# An antibody Fv against a Prauserella repeat protein

The target is a putative repeat protein (TIGR04042 family) from Prauserella, possibly a single domain of it.

Target sequence: MPEVYFHVRWPDGVSRRFYSPSTVIEEHLRTGGRYRIGDFLERTRAALVVASERVAAVHGFPCGRAAATVVALDDLATDLPADAAVLVERFDR

Starting Fv, with each chain numbered sequentially: VH: QVQLVQSGAEVKKPGASVKVSCKASGFKANYGYIHWVRQAPGQRLEWMGWIYMLFSVAIYDAKFQGRVTITRDTSASTAYMELSSLRSEDTAVYYCARRKNLNYRLNVWGQGTLVTVSS VL: DIVMTQSPDSLAVSLGERATINCKSSQSVLSSLSGRTRLAWYQQKPGQPPKLLIYWASTRASGVPDRFSGSGSGTDFTLTISSLQAEDVAVYYCKQRKNGNTFGGGTKVEIK

Here is the predicted structure of the unmutated complex.
């Protein structure tokens, strides 16, 4: 599956671009979707695990960039209140 | 309730290695991090590193880089910390810790494992 | 590599009186991403693992009594116990997570 990037607007108003090694992320997030931070993280972790497993099946090792995406999302989220929300703006290649 | 249970105390000679286990019980550790922190007698807490259980990706504090290896066994919900080339200064209680939920702060701790390094 | 310095090393306080513990970071622990102060306080009693008291410099963790409060910004932070209780005898640590993770040297609080 082709790589994809997803753009997320955070509560500070800043849009940030994140990597996924496959389009599976598009099955968990939708363009224009607004998600509470907890739900967003559950969806992205689920998607990035599947994407990383597919990379491992082909190449024999997990995708380090998928892990880096999850770590980056977690780090940004550690400073947000539980009721914060994010907006998924778009996907690109 | 979520618990972290660590392996028992160890006595080692200088130059040896030690591997401490940390088993998660009462929950699934699918999307979490296990941190390792040690405390020598009378000394401050020192953060050693973490492992992201789902991806088996580990990050180490610079002072332990090259001597510490943090791993996991997904089937056993267990993380391991191995410290090599032990010296007497490595005598400490070693703790594992994790976040309970999305709060992203260390609020669940193992009971600690005393590692004594003596000749 | 952010150095965390606590003062005093130990403190003796009468029951019911105020205990004040200071923590200074060698660099700002403010997240440029969020504006949050990535500073926490932990309590550790003998033979026990640390317990989280305060995060984001001033937010009490769940179940922590109101007598514990955190304050400060930038590089200078304070933990205050407004009315010391017997069960508060412990060592208190500040910890930063702005860049890596670093604990302070600890402050031992005792009953006078």
């Amino acid at each position: 599956m082709p790589e994809v990037y997803f753009h997320v607007r955070w509560p500070d108003g800043v849009s940030r671009r994140f990597y996924s090694p496959s389009t599976v992320i598009e099955e968990h997030l939708r363009t224009g979707g607004r998600y509470r931070i907890g739900d967003f993280l559950e969806r992205t972790r689920a998607a990035l695990v599947v994407a990383s497993e597919r990379v491992a099946a082909v190449h024999g090792f997990p995708c380090g960039r998928a892990a880096a995406t999850v770590v980056a999302l977690d780090d940004l989220a550690t400073d947000l209140p539980a009721d914060a929300a994010v907006l998924v703006e778009r996907f690109d290649r | 309730q979520v618990q972290l249970v660590q392996s028992g105390a160890e006595v080692k000679k200088p130059g040896a290695s030690v591997k401490v286990s940390c088993k998660a019980s009462g929950f699934k550790a699918n999307y979490g991090y296990i941190h390792w922190v040690r405390q020598a007698p009378g000394q401050r807490l020192e953060w050693m590193g973490w492992i992201y259980m789902l991806f088996s990706v580990a990050i180490y504090d610079a002072k332990f880089q090259g001597r510490v290896t943090i791993t996991r066994d997904t089937s056993a919900s267990t993380a391991y910390m191995e410290l090599s080339s032990l010296r007497s200064e490595d005598t400490a209680v070693y703790y594992c810790a994790r976040r309970k939920n999305l709060n992203y702060r260390l609020n669940v701790w193992g009971q600690g494992t005393l590692v004594t390094v003596s000749s | 590599d952010i150095v965390m310095t606590q003062s005093p090393d130990s403190l003796a306080v009468s029951l019911g009186e105020r205990a004040t513990i200071n923590c200074k970071s060698s660099q700002s622990v403010l997240s440029s991403l969020s504006g949050r102060t990535r500073l926490a306080w932990y309590q550790q009693k003998p033979g026990q693992p640390p317990k989280l008291l305060i995060y984001w410099a001033s937010t009490r963790a769940s179940g922590v009594p109101d007598r514990f409060s955190g304050s400060g910004s930038g590089t200078d932070f304070t933990l205050t116990i407004s009315s010391l209780q017997a069960e508060d005898v412990a060592v208190y640590y500040c910890k930063q997570r702005k860049n890596g993770n670093t604990f302070g040297g600890g402050t031992k609080v005792e009953i006078k």

All structures and binding changes described here come from a model's prediction of each variant's interface, not from measurement.

## Light CDR-L1 and the heavy-chain loops

Step 1 swaps light L33E in CDR-L1 and is predicted to be advantageous over the starting design. Like the leucine, the glutamate lies against target L76, and its backbone now hydrogen-bonds to target R16. An acid may suit that arginine's neighbourhood, although no salt bridge appears. Elsewhere, heavy L102 reaches target L41, while heavy W50 and Y104 lose their contacts. This variant becomes the running best.

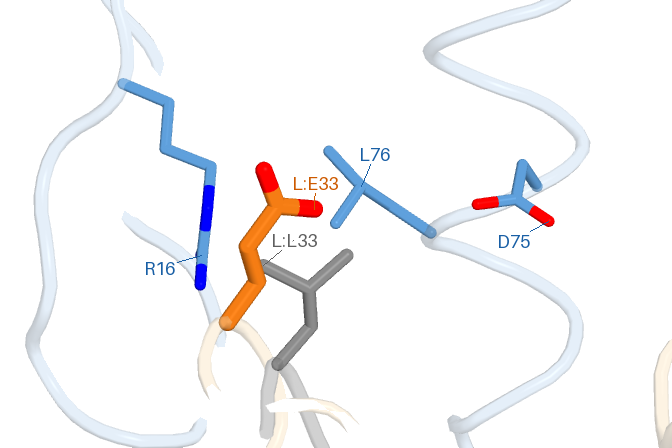
Light L33E near target R16, D75 and L76, with the old side chain gray, the new one orange and the target's residues blue. Throughout, dashed lines are the polar contacts of just the one model drawn; the text follows the consensus of the predictions, so the two can differ.

Step 2, heavy Y33V in CDR-H1, is predicted to be tolerated, ranking about level with the running best. The tyrosine rests on target D74, which the shorter valine only grazes, so the ring's contact seems to add little. Without a gain, the swap is not kept.

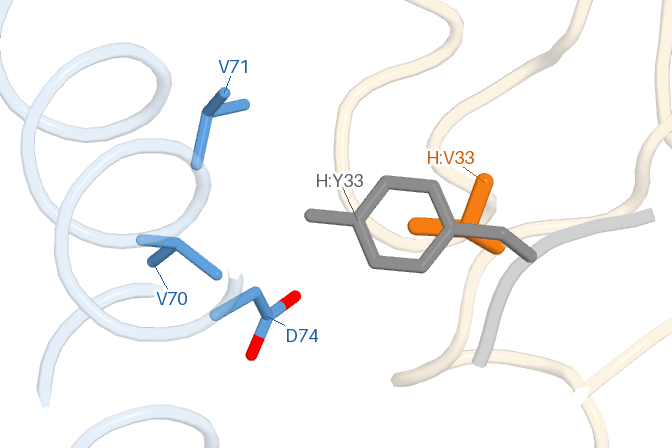
Heavy Y33V beside target V70, V71 and D74.

Step 3 combines heavy Y104G in CDR-H3 with light E33L and ranks worse. Heavy Y104 has no lasting contact, and glycine just brushes target T78. Light L33 keeps both the contact with target L76 and the backbone bond to R16, so that bond does not require glutamate. Undoing step 1 is a plausible cause, though the swaps are not separated here, and both are dropped.

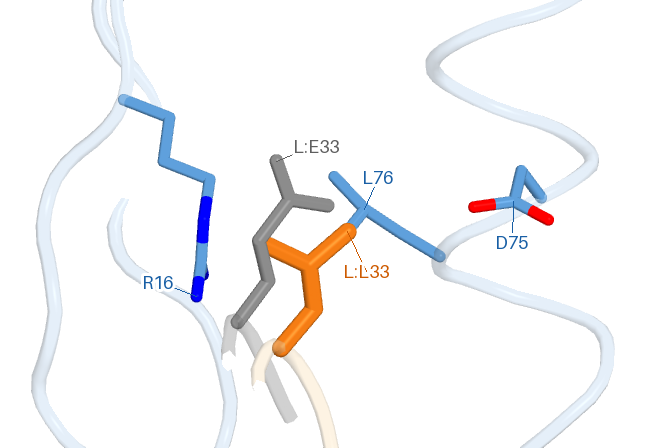
Light E33L near target R16, D75 and L76.

Step 4 pairs heavy K28R in CDR-H1 with light S31D in CDR-L1 and is predicted to destabilize the complex greatly. The variant has no reliable docked position. In the running best, heavy K28 forms a salt bridge with target E42, and light S31 sits at the edge of target D79. Arginine preserves the charge, whereas a new aspartate could repel D79. That makes light S31D the likelier culprit, but either may contribute.

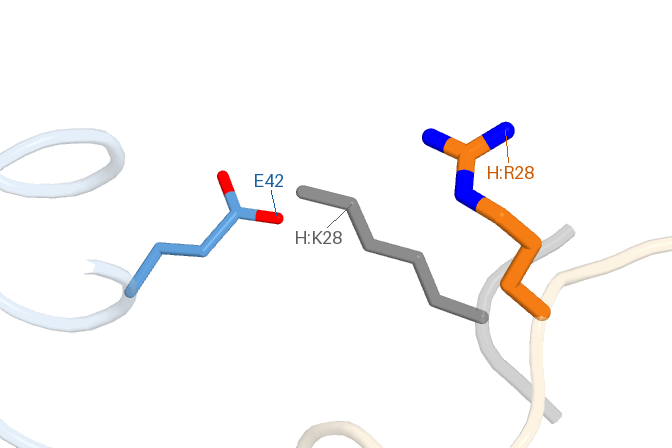
Heavy K28R near target E42, with the variant overlaid on the earlier pose.

Step 5, heavy W50L in CDR-H2, ranks worse than the running best. Neither side chain touches the target consistently in this comparison, so the contacts do not explain the loss. The tryptophan, which meets target V71 in some other variants, may support neighbouring loops.

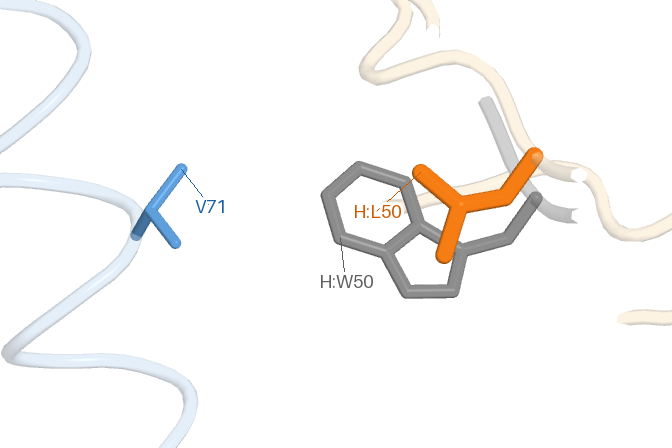
Heavy W50L near target V71.

Step 6, heavy Y104L, is predicted to be tolerated, with no clear change. Leucine stays as uninvolved with the target as tyrosine, although heavy W50 regains target V71. This CDR-H3 position apparently needs no aromatic ring. The running best still carries only light L33E.

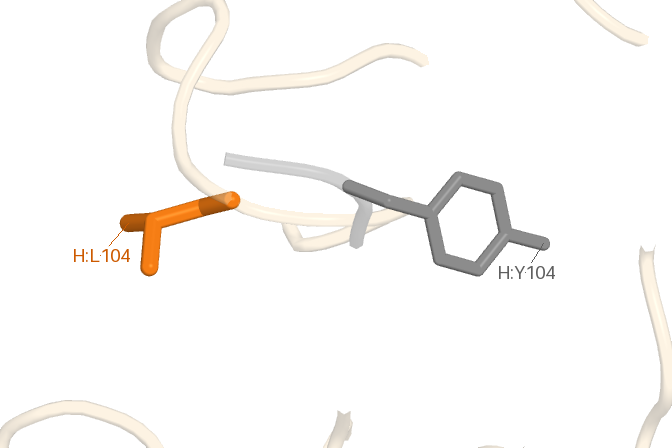
Heavy Y104L, with the old binder overlaid on the new pose and no target residue close enough to draw.

## Around target R45 and the acidic patch

Step 7 makes heavy R99Y in CDR-H3 and light R36Y in CDR-L1, and the pair is predicted to be damaging. Heavy Y99 removes a positive charge near target R45 but makes no stable contact. Light R36 lies against target D79 and hydrogen-bonds to its backbone, while tyrosine hardly reaches it. Heavy Y104 gains hydrogen bonds to target R45 and D74, but the heavy K28 salt bridge disappears. A weaker hold on D79 could contribute, though neither swap is isolated.

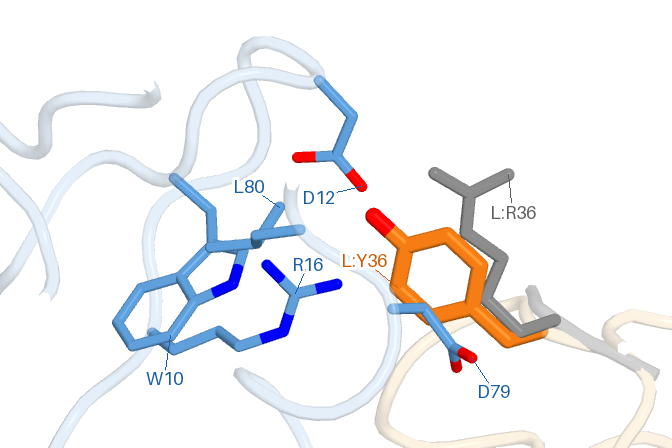
Light R36Y near target D12, R16, D79 and L80, with the old binder overlaid on the new pose.

Step 8, heavy Y31M in CDR-H1 with light R38Q in CDR-L1, ranks far worse. The model no longer places the antibody with confidence. Heavy Y31 ordinarily leans on target R45 and hydrogen-bonds to it, while light R38 forms salt bridges with target D75 and D79 and bonds to the D75 backbone. Methionine lacks the hydroxyl and glutamine lacks the charge, so either loss could matter.

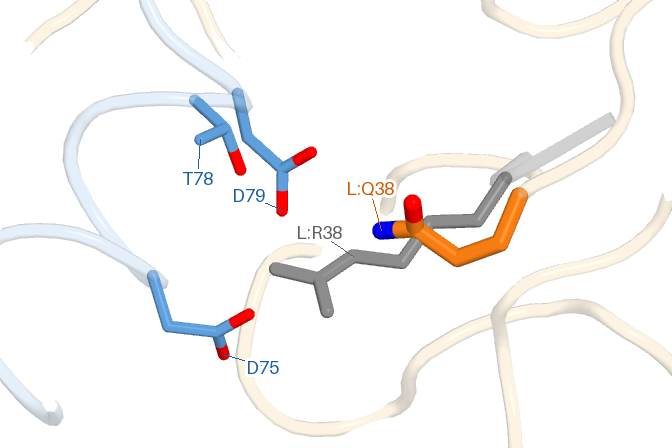
Light R38Q near target D75, T78 and D79, with the variant overlaid on the earlier pose.

In step 9, heavy R99E alone is predicted to be severely damaging. Because heavy R99 sits near the like-charged target R45, reversing its charge looks attractive, yet no trustworthy pose emerges. Target D74 is also nearby and might repel glutamate, or the arginine may help shape CDR-H3. A charge has to suit its whole neighbourhood.

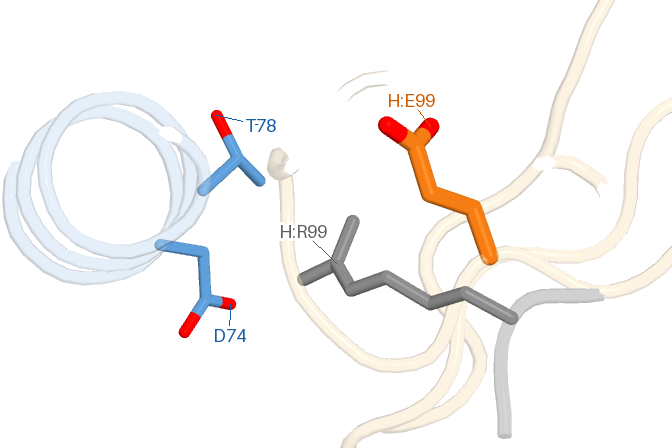
Heavy R99E near target D74 and T78, with the variant overlaid on the earlier pose.

Step 10 combines heavy Y33R with heavy L54V in CDR-H2 and ranks about the same as the running best. Heavy R33 forms salt bridges with target D74 and D75, and heavy V54 settles against target V49, where leucine only skimmed R45. Meanwhile, light R38 loses its bridge to D75 and heavy Y52 its hydrogen bond to R45. Gains and losses may cancel, and the pair is not kept.

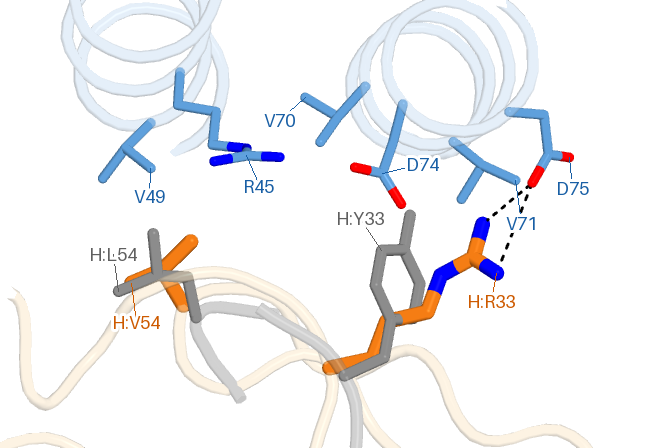
Heavy Y33R and L54V among target R45, V49, V70, V71, D74 and D75.

Step 11 tests heavy Y33R alone and is predicted to be tolerated, without improvement. Again the arginine pairs with target D74 and D75, and again light R38 gives up D75. The arginines appear to compete for that acid, so a new salt bridge need not be a net gain. The comparison also suggests that heavy L54V has little effect. Heavy Y33 stays.

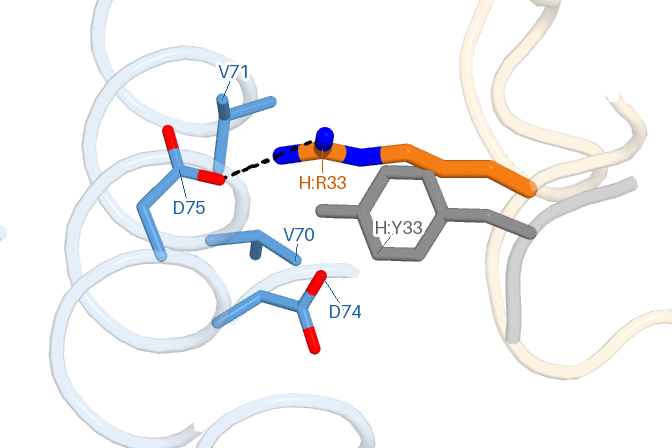
Heavy Y33R beside target V70, V71, D74 and D75.

## Hydrophobic and charged contacts on the helices

Step 12, heavy F55N in CDR-H2 with heavy Y104N, is predicted to destabilize the complex severely. No dependable pose remains. Heavy F55 normally nestles among target V49, A67 and V70, a nonpolar surface poorly suited to a small polar amide. Since heavy position 104 accepts leucine and has no firm contact, losing the phenylalanine is the likelier cause, though it is not tested alone.

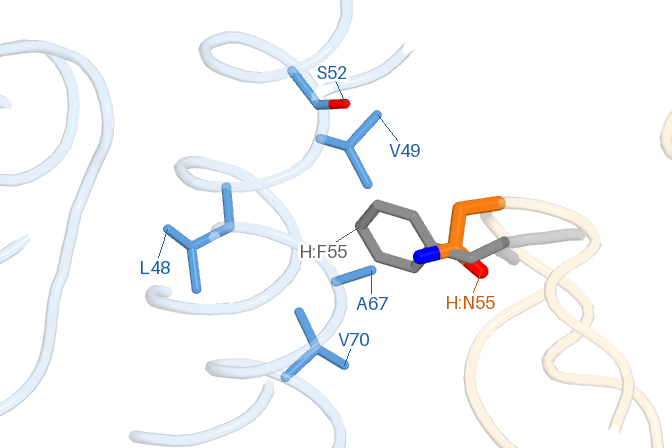
Heavy F55N near target L48, V49, S52, A67 and V70.

Step 13, light R38K, ranks far worse. Lysine keeps the salt bridges to target D75 and D79 but loses the hydrogen bond to the D75 backbone, and heavy K28 parts from target E42. Charge alone appears insufficient. Arginine's broad, flat guanidinium group can probably engage the acids and the backbone together, which neither lysine nor the glutamine of step 8 can readily do.

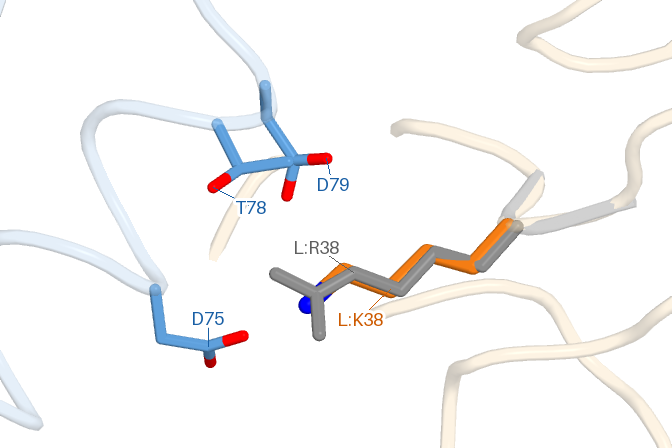
Light R38K beside target D75, T78 and D79.

With step 14, light R97A in CDR-L3, the complex is predicted to be greatly destabilized. The arginine forms a salt bridge with target D79 and hydrogen-bonds to both the side chain and backbone of target T78. Alanine can do none of this, and the docking becomes uncertain, suggesting that light R97 anchors the interface. The running best remains the step 1 design.

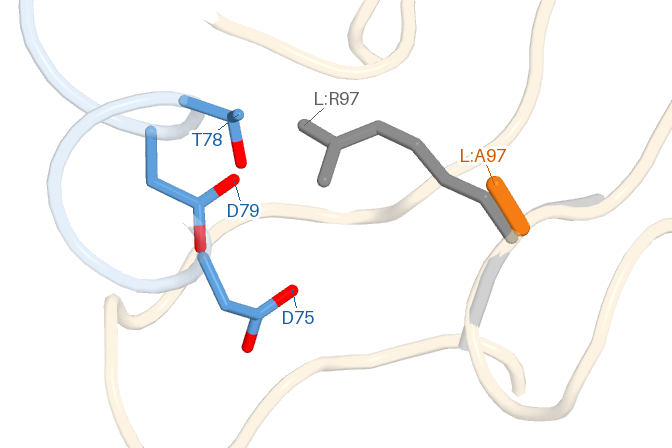
Light R97A near target D75, T78 and D79, with the variant overlaid on the earlier pose.

## CDR-H2 and CDR-H3

Step 15 joins heavy Y52H in CDR-H2 with heavy Y104G and is predicted to be advantageous. Histidine keeps the tyrosine's contact with target V70 but drops its hydrogen bond to R45, and glycine lightly touches target T78. Heavy R99 is no longer close to R45, heavy W50 meets target V71, and light W56 gains a hydrogen bond to target D79. Smaller side chains may let the loops settle better, though neither swap can take sole credit. Both enter the running best.

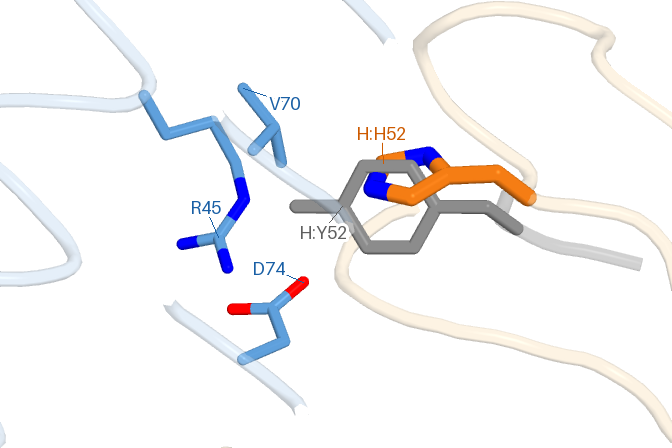
Heavy Y52H near target R45, V70 and D74.

Step 16, heavy L102F in CDR-H3, is predicted to stabilize the complex further. Leucine rests on target L41, whereas phenylalanine spreads across I37, G38, L41, A77 and A82. Neighbouring heavy N103 also comes against target T78. The larger ring probably fills this nonpolar hollow more completely, and the swap is carried forward.

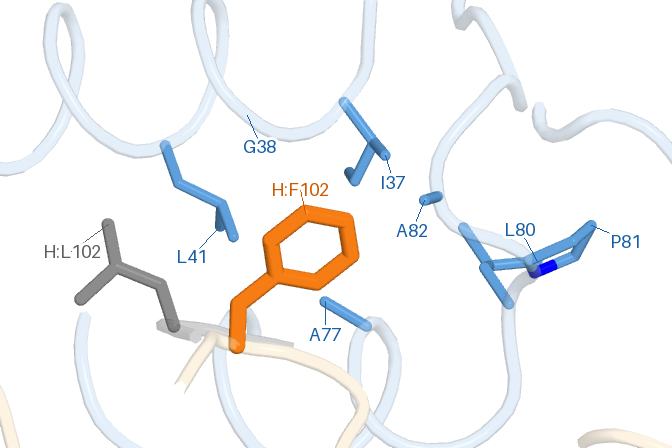
Heavy L102F among target I37, G38, L41, A77, L80, P81 and A82.

Step 17, heavy F55I with heavy F102P, ranks worse than that running best. Isoleucine retains target A67 and V70 but loses L48 and V49. Proline gives up the hollow around target L41, leaving a backbone hydrogen bond with T78, and heavy H52 gains a bond to target D74. These polar gains apparently cannot replace the buried rings, although each swap's share is unknown. Neither is kept.

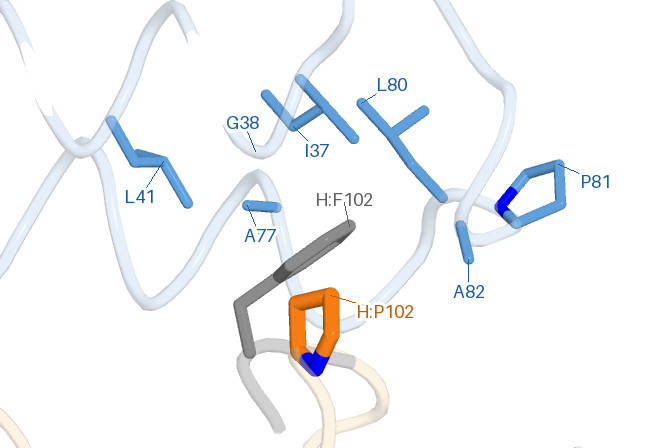
Heavy F102P near target I37, G38, L41, A77, L80, P81 and A82.

## The whole interface

The overall best is the step 16 design, carrying light L33E and heavy Y52H, L102F and Y104G. It ranks far better than the start, with a confidently predicted interface.

Final sequence: VH: QVQLVQSGAEVKKPGASVKVSCKASGFKANYGYIHWVRQAPGQRLEWMGWIHMLFSVAIYDAKFQGRVTITRDTSASTAYMELSSLRSEDTAVYYCARRKNFNGRLNVWGQGTLVTVSS VL: DIVMTQSPDSLAVSLGERATINCKSSQSVLSSESGRTRLAWYQQKPGQPPKLLIYWASTRASGVPDRFSGSGSGTDFTLTISSLQAEDVAVYYCKQRKNGNTFGGGTKVEIK

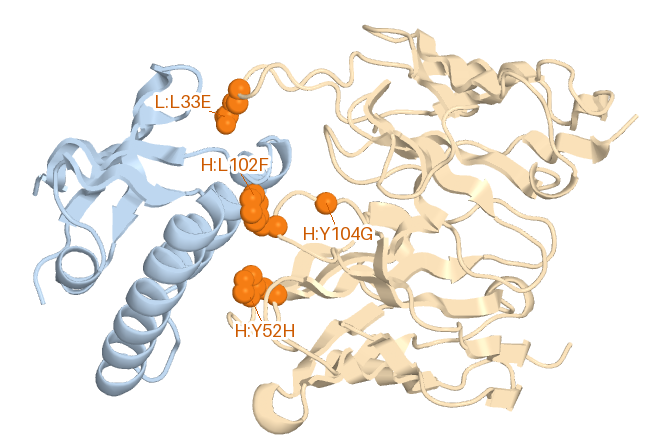
The final complex, with the target pale blue, the binder pale orange and the side chains that differ from the start as orange spheres.

The predictions favor arginines on the target's acidic patch: light R38 at D75 and D79, and light R97 at T78 and D79. Light S34, R36 and W56 add hydrogen bonds to D79, and glutamate is preferred over leucine at light 33, near target R16.

On the nonpolar surfaces, they favor aromatic rings: heavy F102 in the hollow around target L41 and, on evidence from paired swaps, heavy F55 against target L48, V49, A67 and V70. Heavy H52 and G104 are favored together, while heavy position 33 accepts quite different side chains.

The predictions argue against replacing the anchoring arginines, even with lysine at light 38, against an acid at heavy 99 and probably at light 31, and against shrinking heavy W50 or the phenylalanines. An added salt bridge is expected to bring little if it only takes another residue's partner.